Interviewer: The target is a YciI family protein from Silvimonas, with this sequence: MRYLSVYTPDQQPQAGDVPCDEDNVRMGALIDEMVKAGVMLATDGLLPNSAADAQMHYHDGKLSVVDGPFAETKELIAGFAIIQVATKDEALYWNRRFMELAGPGRCDIRLMYDTSPMENFAAAAEAHA

The starting nanobody, numbered sequentially along the chain, is: QVQLQESGGGLVQSGGSLRLSCAASRNIDSIFIIGWYRQAPGNQRELVASIFGGGSTKYVDSVKGRFTISRDIAENTVYLQMNSLNPEDTAVYYCKGMELAKYGFLAYWGKGTQVTVSS

Predicted complex (target, then binder):
Amino acid sequence: MRYLSVYTPDQQPQAGDVPCDEDNVRMGALIDEMVKAGVMLATDGLLPNSAADAQMHYHDGKLSVVDGPFAETKELIAGFAIIQVATKDEALYWNRRFMELAGPGRCDIRLMYDTSPMENFAAAAEAHA
Amino acid sequence: QVQLQESGGGLVQSGGSLRLSCAASRNIDSIFIIGWYRQAPGNQRELVASIFGGGSTKYVDSVKGRFTISRDIAENTVYLQMNSLNPEDTAVYYCKGMELAKYGFLAYWGKGTQVTVSS
């Protein structure tokens, strides 16, 4: 089973935020454990709220775009992972360990299709190299 | 704030080898993902290899068996050993680190080092 886990912290990163070395070491150890167990398929971070961001809305045949940064929006996605697990409980286990290090927020843990179009895109990109 | 500095790029003949270095301004065992990326002219920057804080590694299929990512924690340096180079490996190679912030993540890029593989 594949899950998309999307992390939304309670607040955006602020200037002067200092990384905690101990939590970073523990996060590295967690990710290493997930990679060795075959659980971690993909992960990356997203930049904080900025003018490079946008929302696109489509309603009643009309399309509109709202450019970032998004005023008064504090809950923006900061990172994601795609994980391979046997059960939902395993997905919850790994996400709990992640959130204990990542801090206050929400993880949306969504079940994915058995076959990913992303795998097809990656194979096609490598064929053109 | 982590600063990353790549070195070891240059001109090499097809079939040759190069070793890239990414020197970090602070302890690399506290940076939970370090990756090498490359960008050929006219292309988007693409992942090549990653090393995680516990030492596990991952590679894209196009470099498996030819490239090796490794680290020296005492030297705060991550390496990319590139063997059996071909002209399609020609690109600017970038080092990226990622670490926790209080909320979310911080990512850092090096300035890049040019690798040119002649036929």

Designer: Every structure here, and every gain, loss or tie, is calculated rather than measured.

Interviewer: The first round is G53R, in CDR2. What happens?

Designer: Predicted affinity falls, so the starting design remains the incumbent. The binder's G53 only grazes G28, in a helical stretch of the target. With arginine, the complex cannot be modelled reliably. A long, charged side chain may not fit so near the helix.

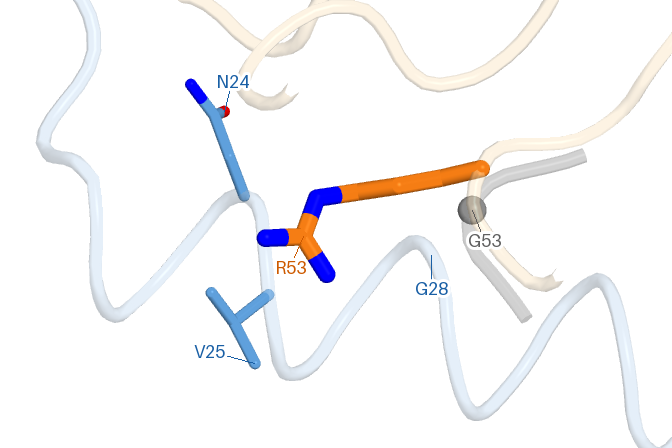
G53R beside target N24, V25 and G28, with the old side chain gray, the new one orange and target residues blue. Each close-up shows one of several predicted models, with close polar atoms joined by dashes; some don't hold up in repeat predictions, and the text doesn't count them.

Interviewer: What about G54V/S56H, in the same loop?

Designer: It is predicted to bind more weakly and is dropped. The binder's G54 skims target G28, A29 and D32, while its S56 hydrogen bonds to D32 through both side chain and backbone and rests against V35. The variant's placement is uncertain. Added bulk could disturb this close approach, but I cannot separate the two substitutions.

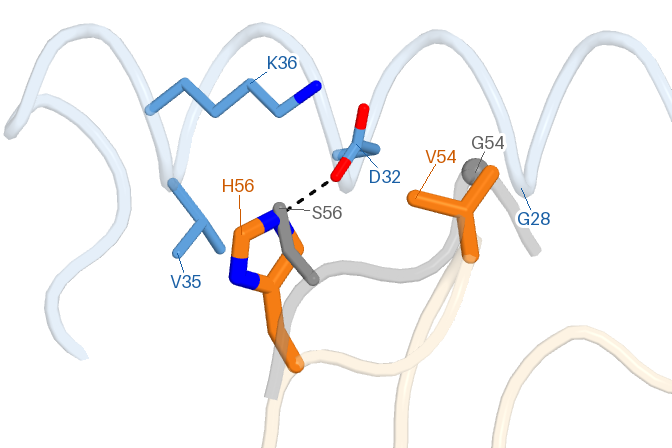
G54V/S56H with target G28, D32, V35 and K36.

Interviewer: And G55E, between those two?

Designer: Predicted binding is essentially unchanged, and the incumbent stays. The glycine has only a glancing contact with target D32. Glutamate forms a salt bridge with target K36 but also brings its negative charge near D32, so attraction and repulsion plausibly cancel.

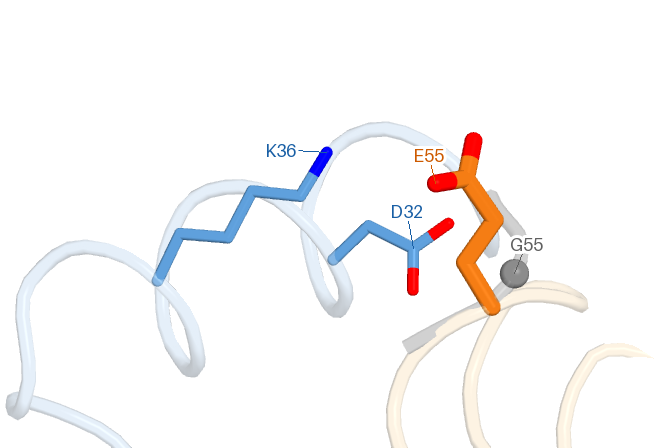
G55E with target D32 and K36.

Interviewer: How does F52M/G54S fare?

Designer: It is inferior by the score and is not kept. The binder's F52 lays its ring against I31 and V35, a hydrophobic patch on the target helix. No dependable binding geometry emerges for the variant. Flexible methionine may cover the patch less well, or serine may crowd the space beside target G28 and D32.

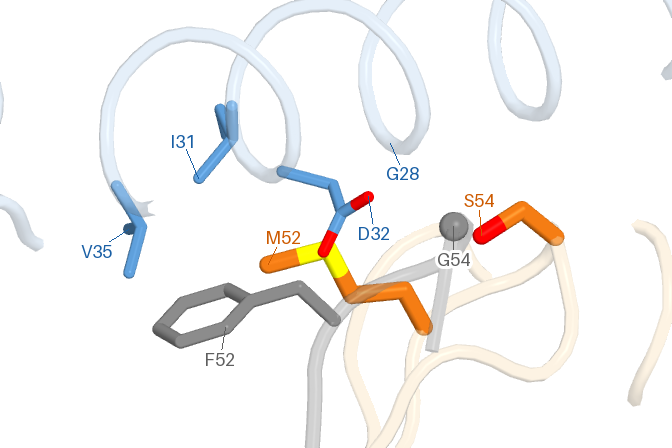
F52M/G54S with target G28, I31, D32 and V35.

Interviewer: What does A101I do in CDR3?

Designer: Predicted affinity rises, and this becomes the incumbent. Alanine has no consistent contact with the target, whereas isoleucine reaches P13 and P19 in a target loop. Proline rings offer nonpolar surface, which a larger hydrophobic side chain can probably bury. Next door, the binder's L100 trades side-chain contact with target N24 for contact with target L101.

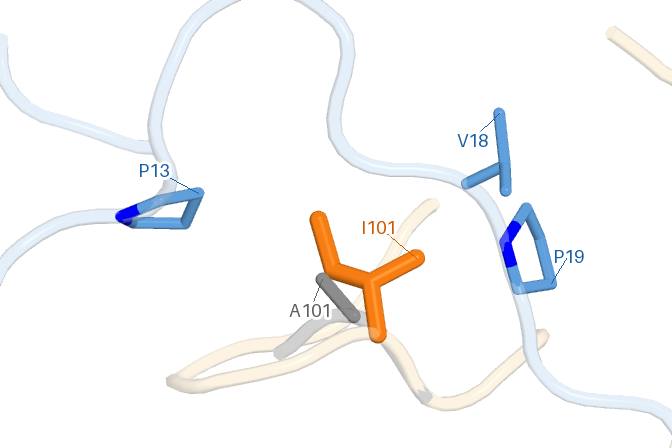
A101I with target P13, V18 and P19.

Interviewer: With I101 in place, what comes of L100I?

Designer: The two designs are level by the score, so leucine stays. The binder's L100 makes a backbone hydrogen bond to target N24 and sits against target M27, L101 and A102. Isoleucine keeps that bond and the M27 contact, but leans toward D23 and N24 instead of the other two. This looks like an even exchange between similar side chains.

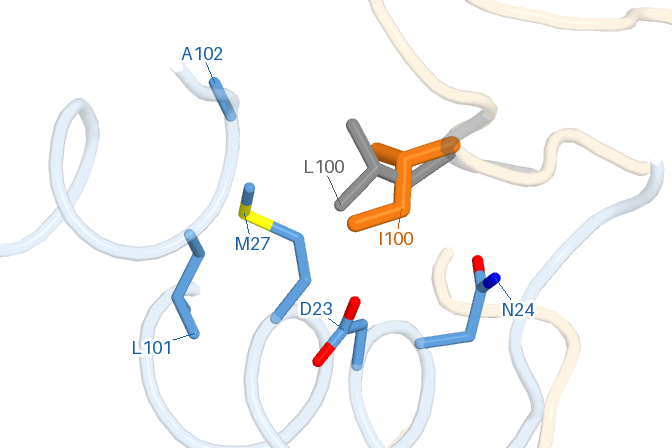
L100I with target D23, N24, M27, L101 and A102.

Interviewer: What about S30D, in CDR1?

Designer: Predicted binding is weaker, and the substitution is discarded. The binder's S30 lies against target D21. Aspartate keeps that contact but puts two negative charges side by side. Repulsion is the likely cost, and a hydrogen bond gained between the binder's K58 and the backbone of target L41 does not appear to offset it.

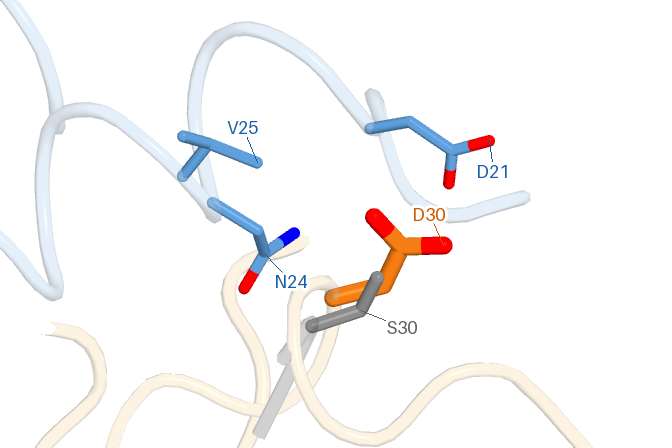
S30D with target D21, N24 and V25.

Interviewer: Back in CDR3, how does Y103F compare?

Designer: Predicted affinity holds steady, and the incumbent keeps its tyrosine. That residue contacts target P9, Q11 and P13 and hydrogen bonds to Q11. Phenylalanine loses the bond and P13, but retains P9 and Q11 and adds target Q12 and P104. I infer that the ring matters more than the hydroxyl.

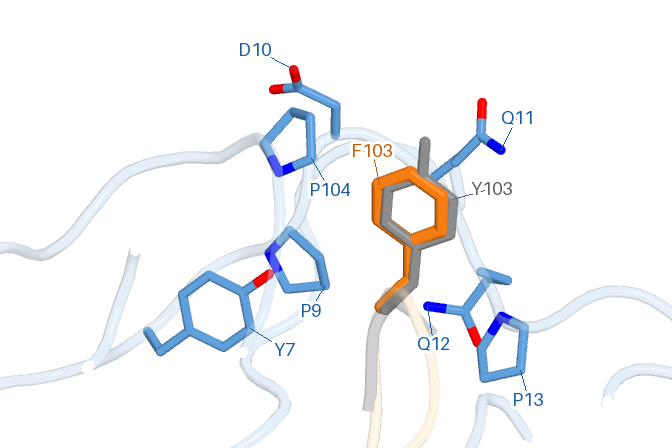
Y103F with target Y7, P9, Q11, Q12, P13 and P104.

Interviewer: The next round pairs a CDR2 substitution with one in CDR3, K58L/K102R.

Designer: It ties by the score, and neither is carried forward. The binder's K58 hydrogen bonds to the backbone of target M40, while leucine merely brushes target V35 and E126. At binder position 102, both lysine and arginine stay at the fringe of target P13 and D17, with arginine also near P104. Both substitutions could be harmless here, or their effects could offset each other.

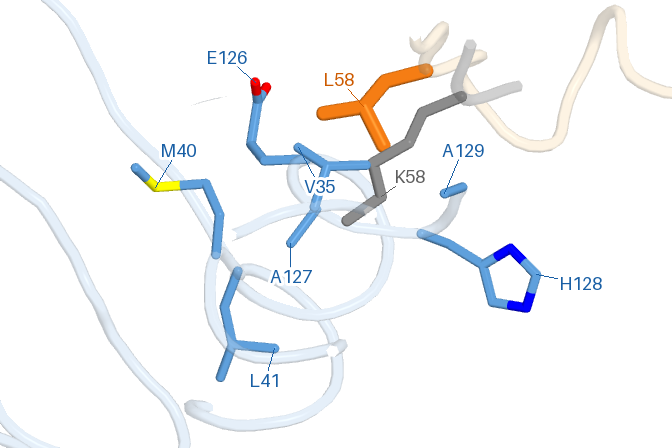
K58L with target V35, M40, L41 and E126.

Interviewer: And F52N/L100F?

Designer: Predicted affinity falls sharply, so the incumbent stands. Binder position 52 goes from a ring against target I31 and V35 to a small polar group, and position 100 gains bulk where leucine fits beside target N24 and M27. The resulting complex is too uncertain to read. Lost hydrophobic contact and crowding are both plausible causes.

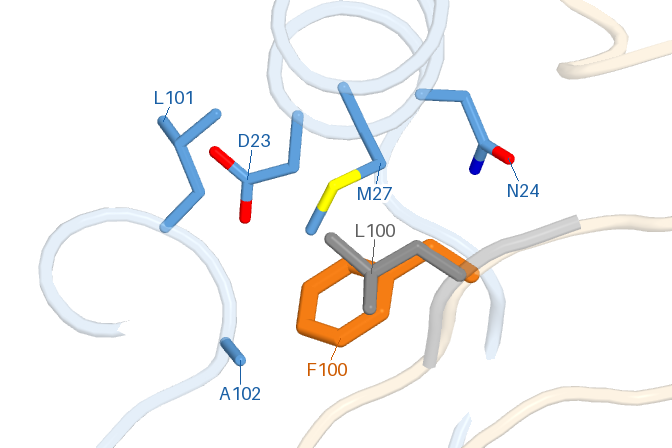
L100F with target D23, N24, M27, L101 and A102.

Interviewer: What happens with F32M/F52G, spanning CDR1 and CDR2?

Designer: The pair is predicted to bind more weakly and is set aside. Methionine at binder position 32 preserves the phenylalanine's contacts with target M27 and I31. Glycine at 52 has no side chain to reach I31 and V35, and those contacts disappear. That makes F52G the likelier cause, although the round does not isolate it.

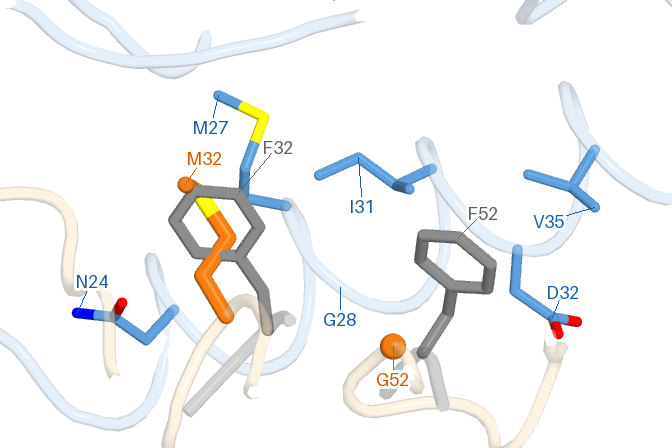
F32M/F52G with target M27, G28, I31 and V35.

Interviewer: How about E99Y/Y103V, both in CDR3?

Designer: It is far inferior by the score, and both are dropped. In the incumbent, E99 rests on target P19 and Y103 spreads over target P9, Q11 and P13. The variant has no trustworthy modelled position on the target. Valine may be too short to replace the ring, which would fit the tolerance of phenylalanine, but the new tyrosine at 99 could also be responsible.

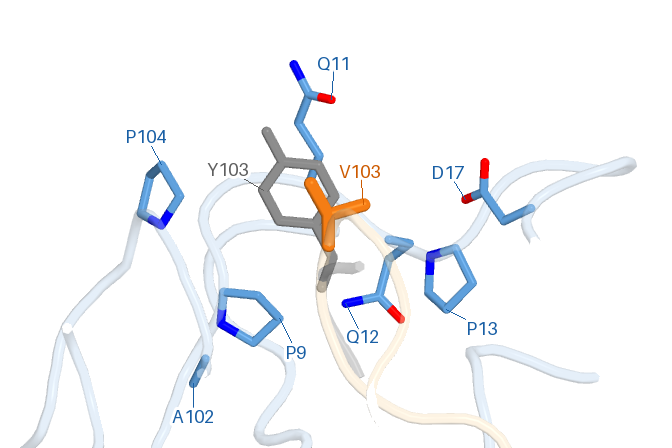
Y103V with target P9, Q11, P13 and P104.

Interviewer: What is the outcome of S30T/G53S?

Designer: It is predicted to bind more tightly, and joins A101I in the new incumbent. Threonine at binder position 30 keeps the contact with target D21 without adding charge. Serine at 53 replaces a faint contact with target G28 with a hydrogen bond to the backbone of target N24, so a small polar group seems to fit where arginine may not.

The surroundings shift too. The binder's F32 gains a backbone hydrogen bond to N24 and contact with G28, and its L100 returns from target L101 to N24. Meanwhile the binder's F52 loses V35, and its S56 loses the backbone bond to D32. A closer fit around N24 may explain the gain, but the credit belongs to the pair.

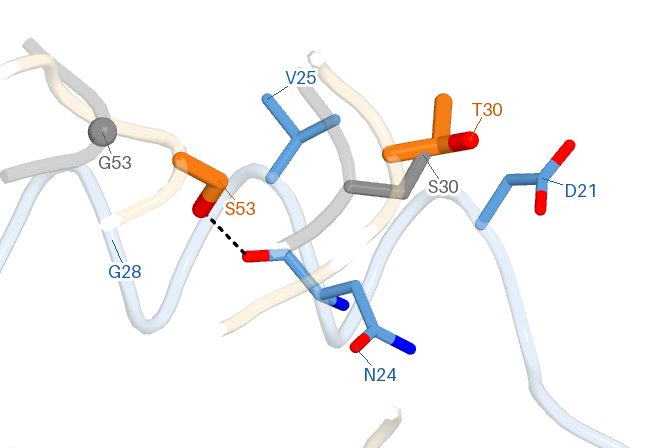
S30T/G53S with target D21, N24, V25 and G28.

Interviewer: On that background, what does F52Y/K58L do?

Designer: Predicted binding is weaker, and the incumbent is unchanged. Tyrosine at binder position 52 contacts target I31 just as phenylalanine does. The binder's K58 now only grazes T43, on a target strand, and leucine makes no lasting contact. Such small differences do not explain the decline.

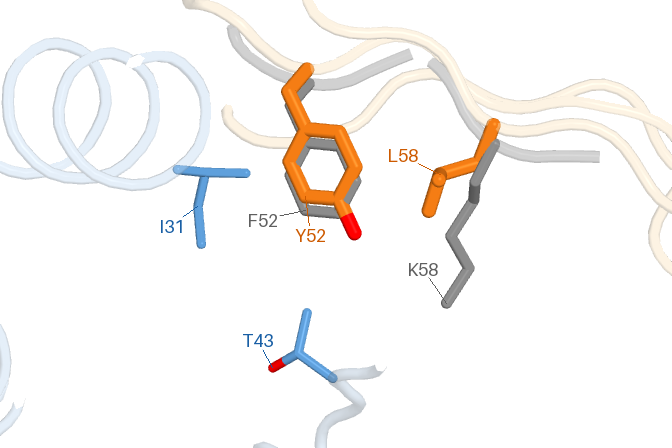
F52Y/K58L with target I31 and T43.

Interviewer: And F52Y alone?

Designer: It is superior by the score and becomes the incumbent. The ring still lies against target I31, and a hydrogen bond appears elsewhere, between the binder's framework residue D61 and target N120. The hydroxyl has no evident partner, so the benefit may be indirect.

This also implicates K58L in the previous round's decline. Since K58L made no net difference alongside K102R in an earlier design, its cost seems to depend on context.

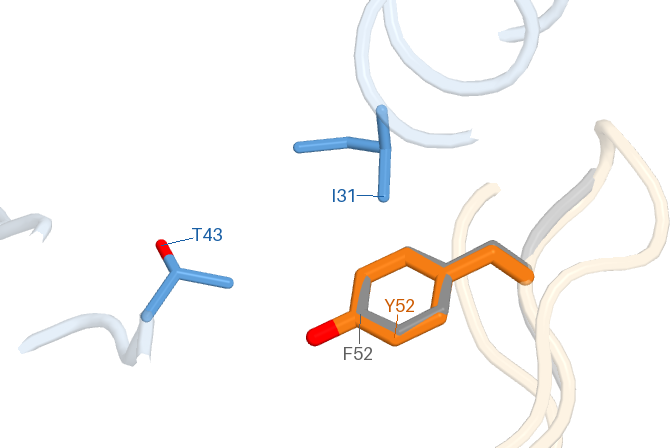
F52Y with target I31 and T43.

Interviewer: What about S56G, in CDR2?

Designer: Predicted affinity falls steeply, and serine is retained. The binder's S56 hydrogen bonds to target D32, and glycine can do so only through its backbone. The binder also loses the bond from K58 to the backbone of target T43, the bond from D61 to target N120, and the contact of I101 with target D17, though its F105 gains contact with target G45. These scattered changes suggest that the serine helps set the position of the whole binder.

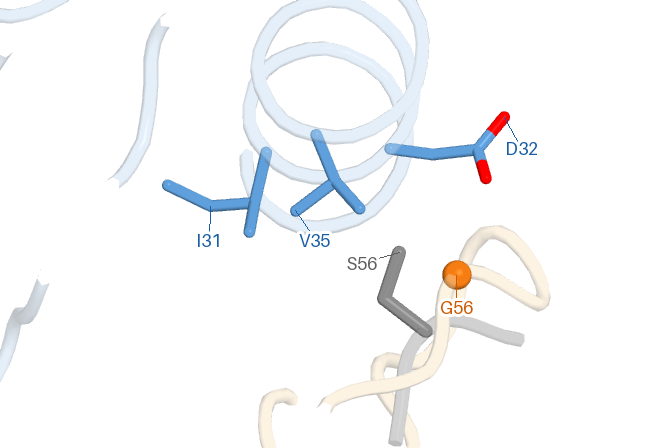
S56G with target I31, D32 and V35.

Interviewer: Which design is best overall?

Designer: The one carrying S30T/F52Y/G53S/A101I. It is far superior to the start by the score, although its modelled interface is only moderately certain. Its sequence is: QVQLQESGGGLVQSGGSLRLSCAASRNIDTIFIIGWYRQAPGNQRELVASIYSGGSTKYVDSVKGRFTISRDIAENTVYLQMNSLNPEDTAVYYCKGMELIKYGFLAYWGKGTQVTVSS

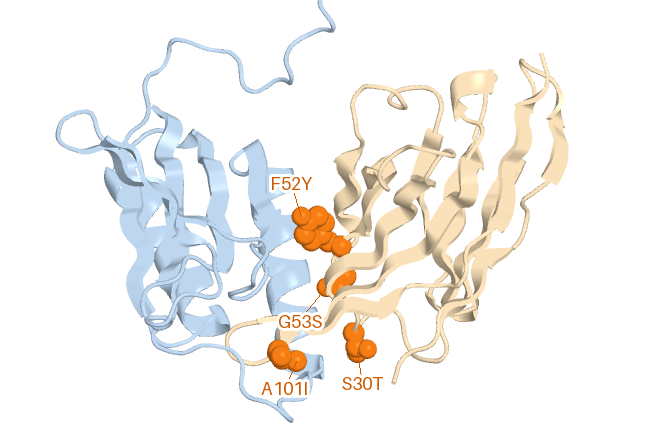
The final complex, with the target pale blue, the binder pale orange and the side chains that differ from the start as orange spheres.

Interviewer: So what does this target want from a binder?

Designer: The predictions favor nonpolar contact in two places. On the target's helical face, M27 and I31 are covered by the binder's F32, L100 and an aromatic residue at 52, preferably tyrosine. Leucine and isoleucine do about equally well at 100. In the proline-rich region, the binder's I101 covers target V18 and P19, while a ring at binder position 103, with or without a hydroxyl, meets target P9 and Q11.

Around these, they favor small polar side chains on the binder: S56 bonding to target D32, and T30 with S53 near target D21 and N24. The binder's R26 keeps its salt bridge with D21, and its K58 is worth retaining alongside Y52.

They disfavor negative charge at binder position 30, arginine at 53 and glycine at 56, while an acid at 55 brings no net gain. With less certainty, because the substitutions come in pairs, they also argue against removing the rings at 52 or 103, enlarging G54, or placing aromatic side chains at 99 or 100.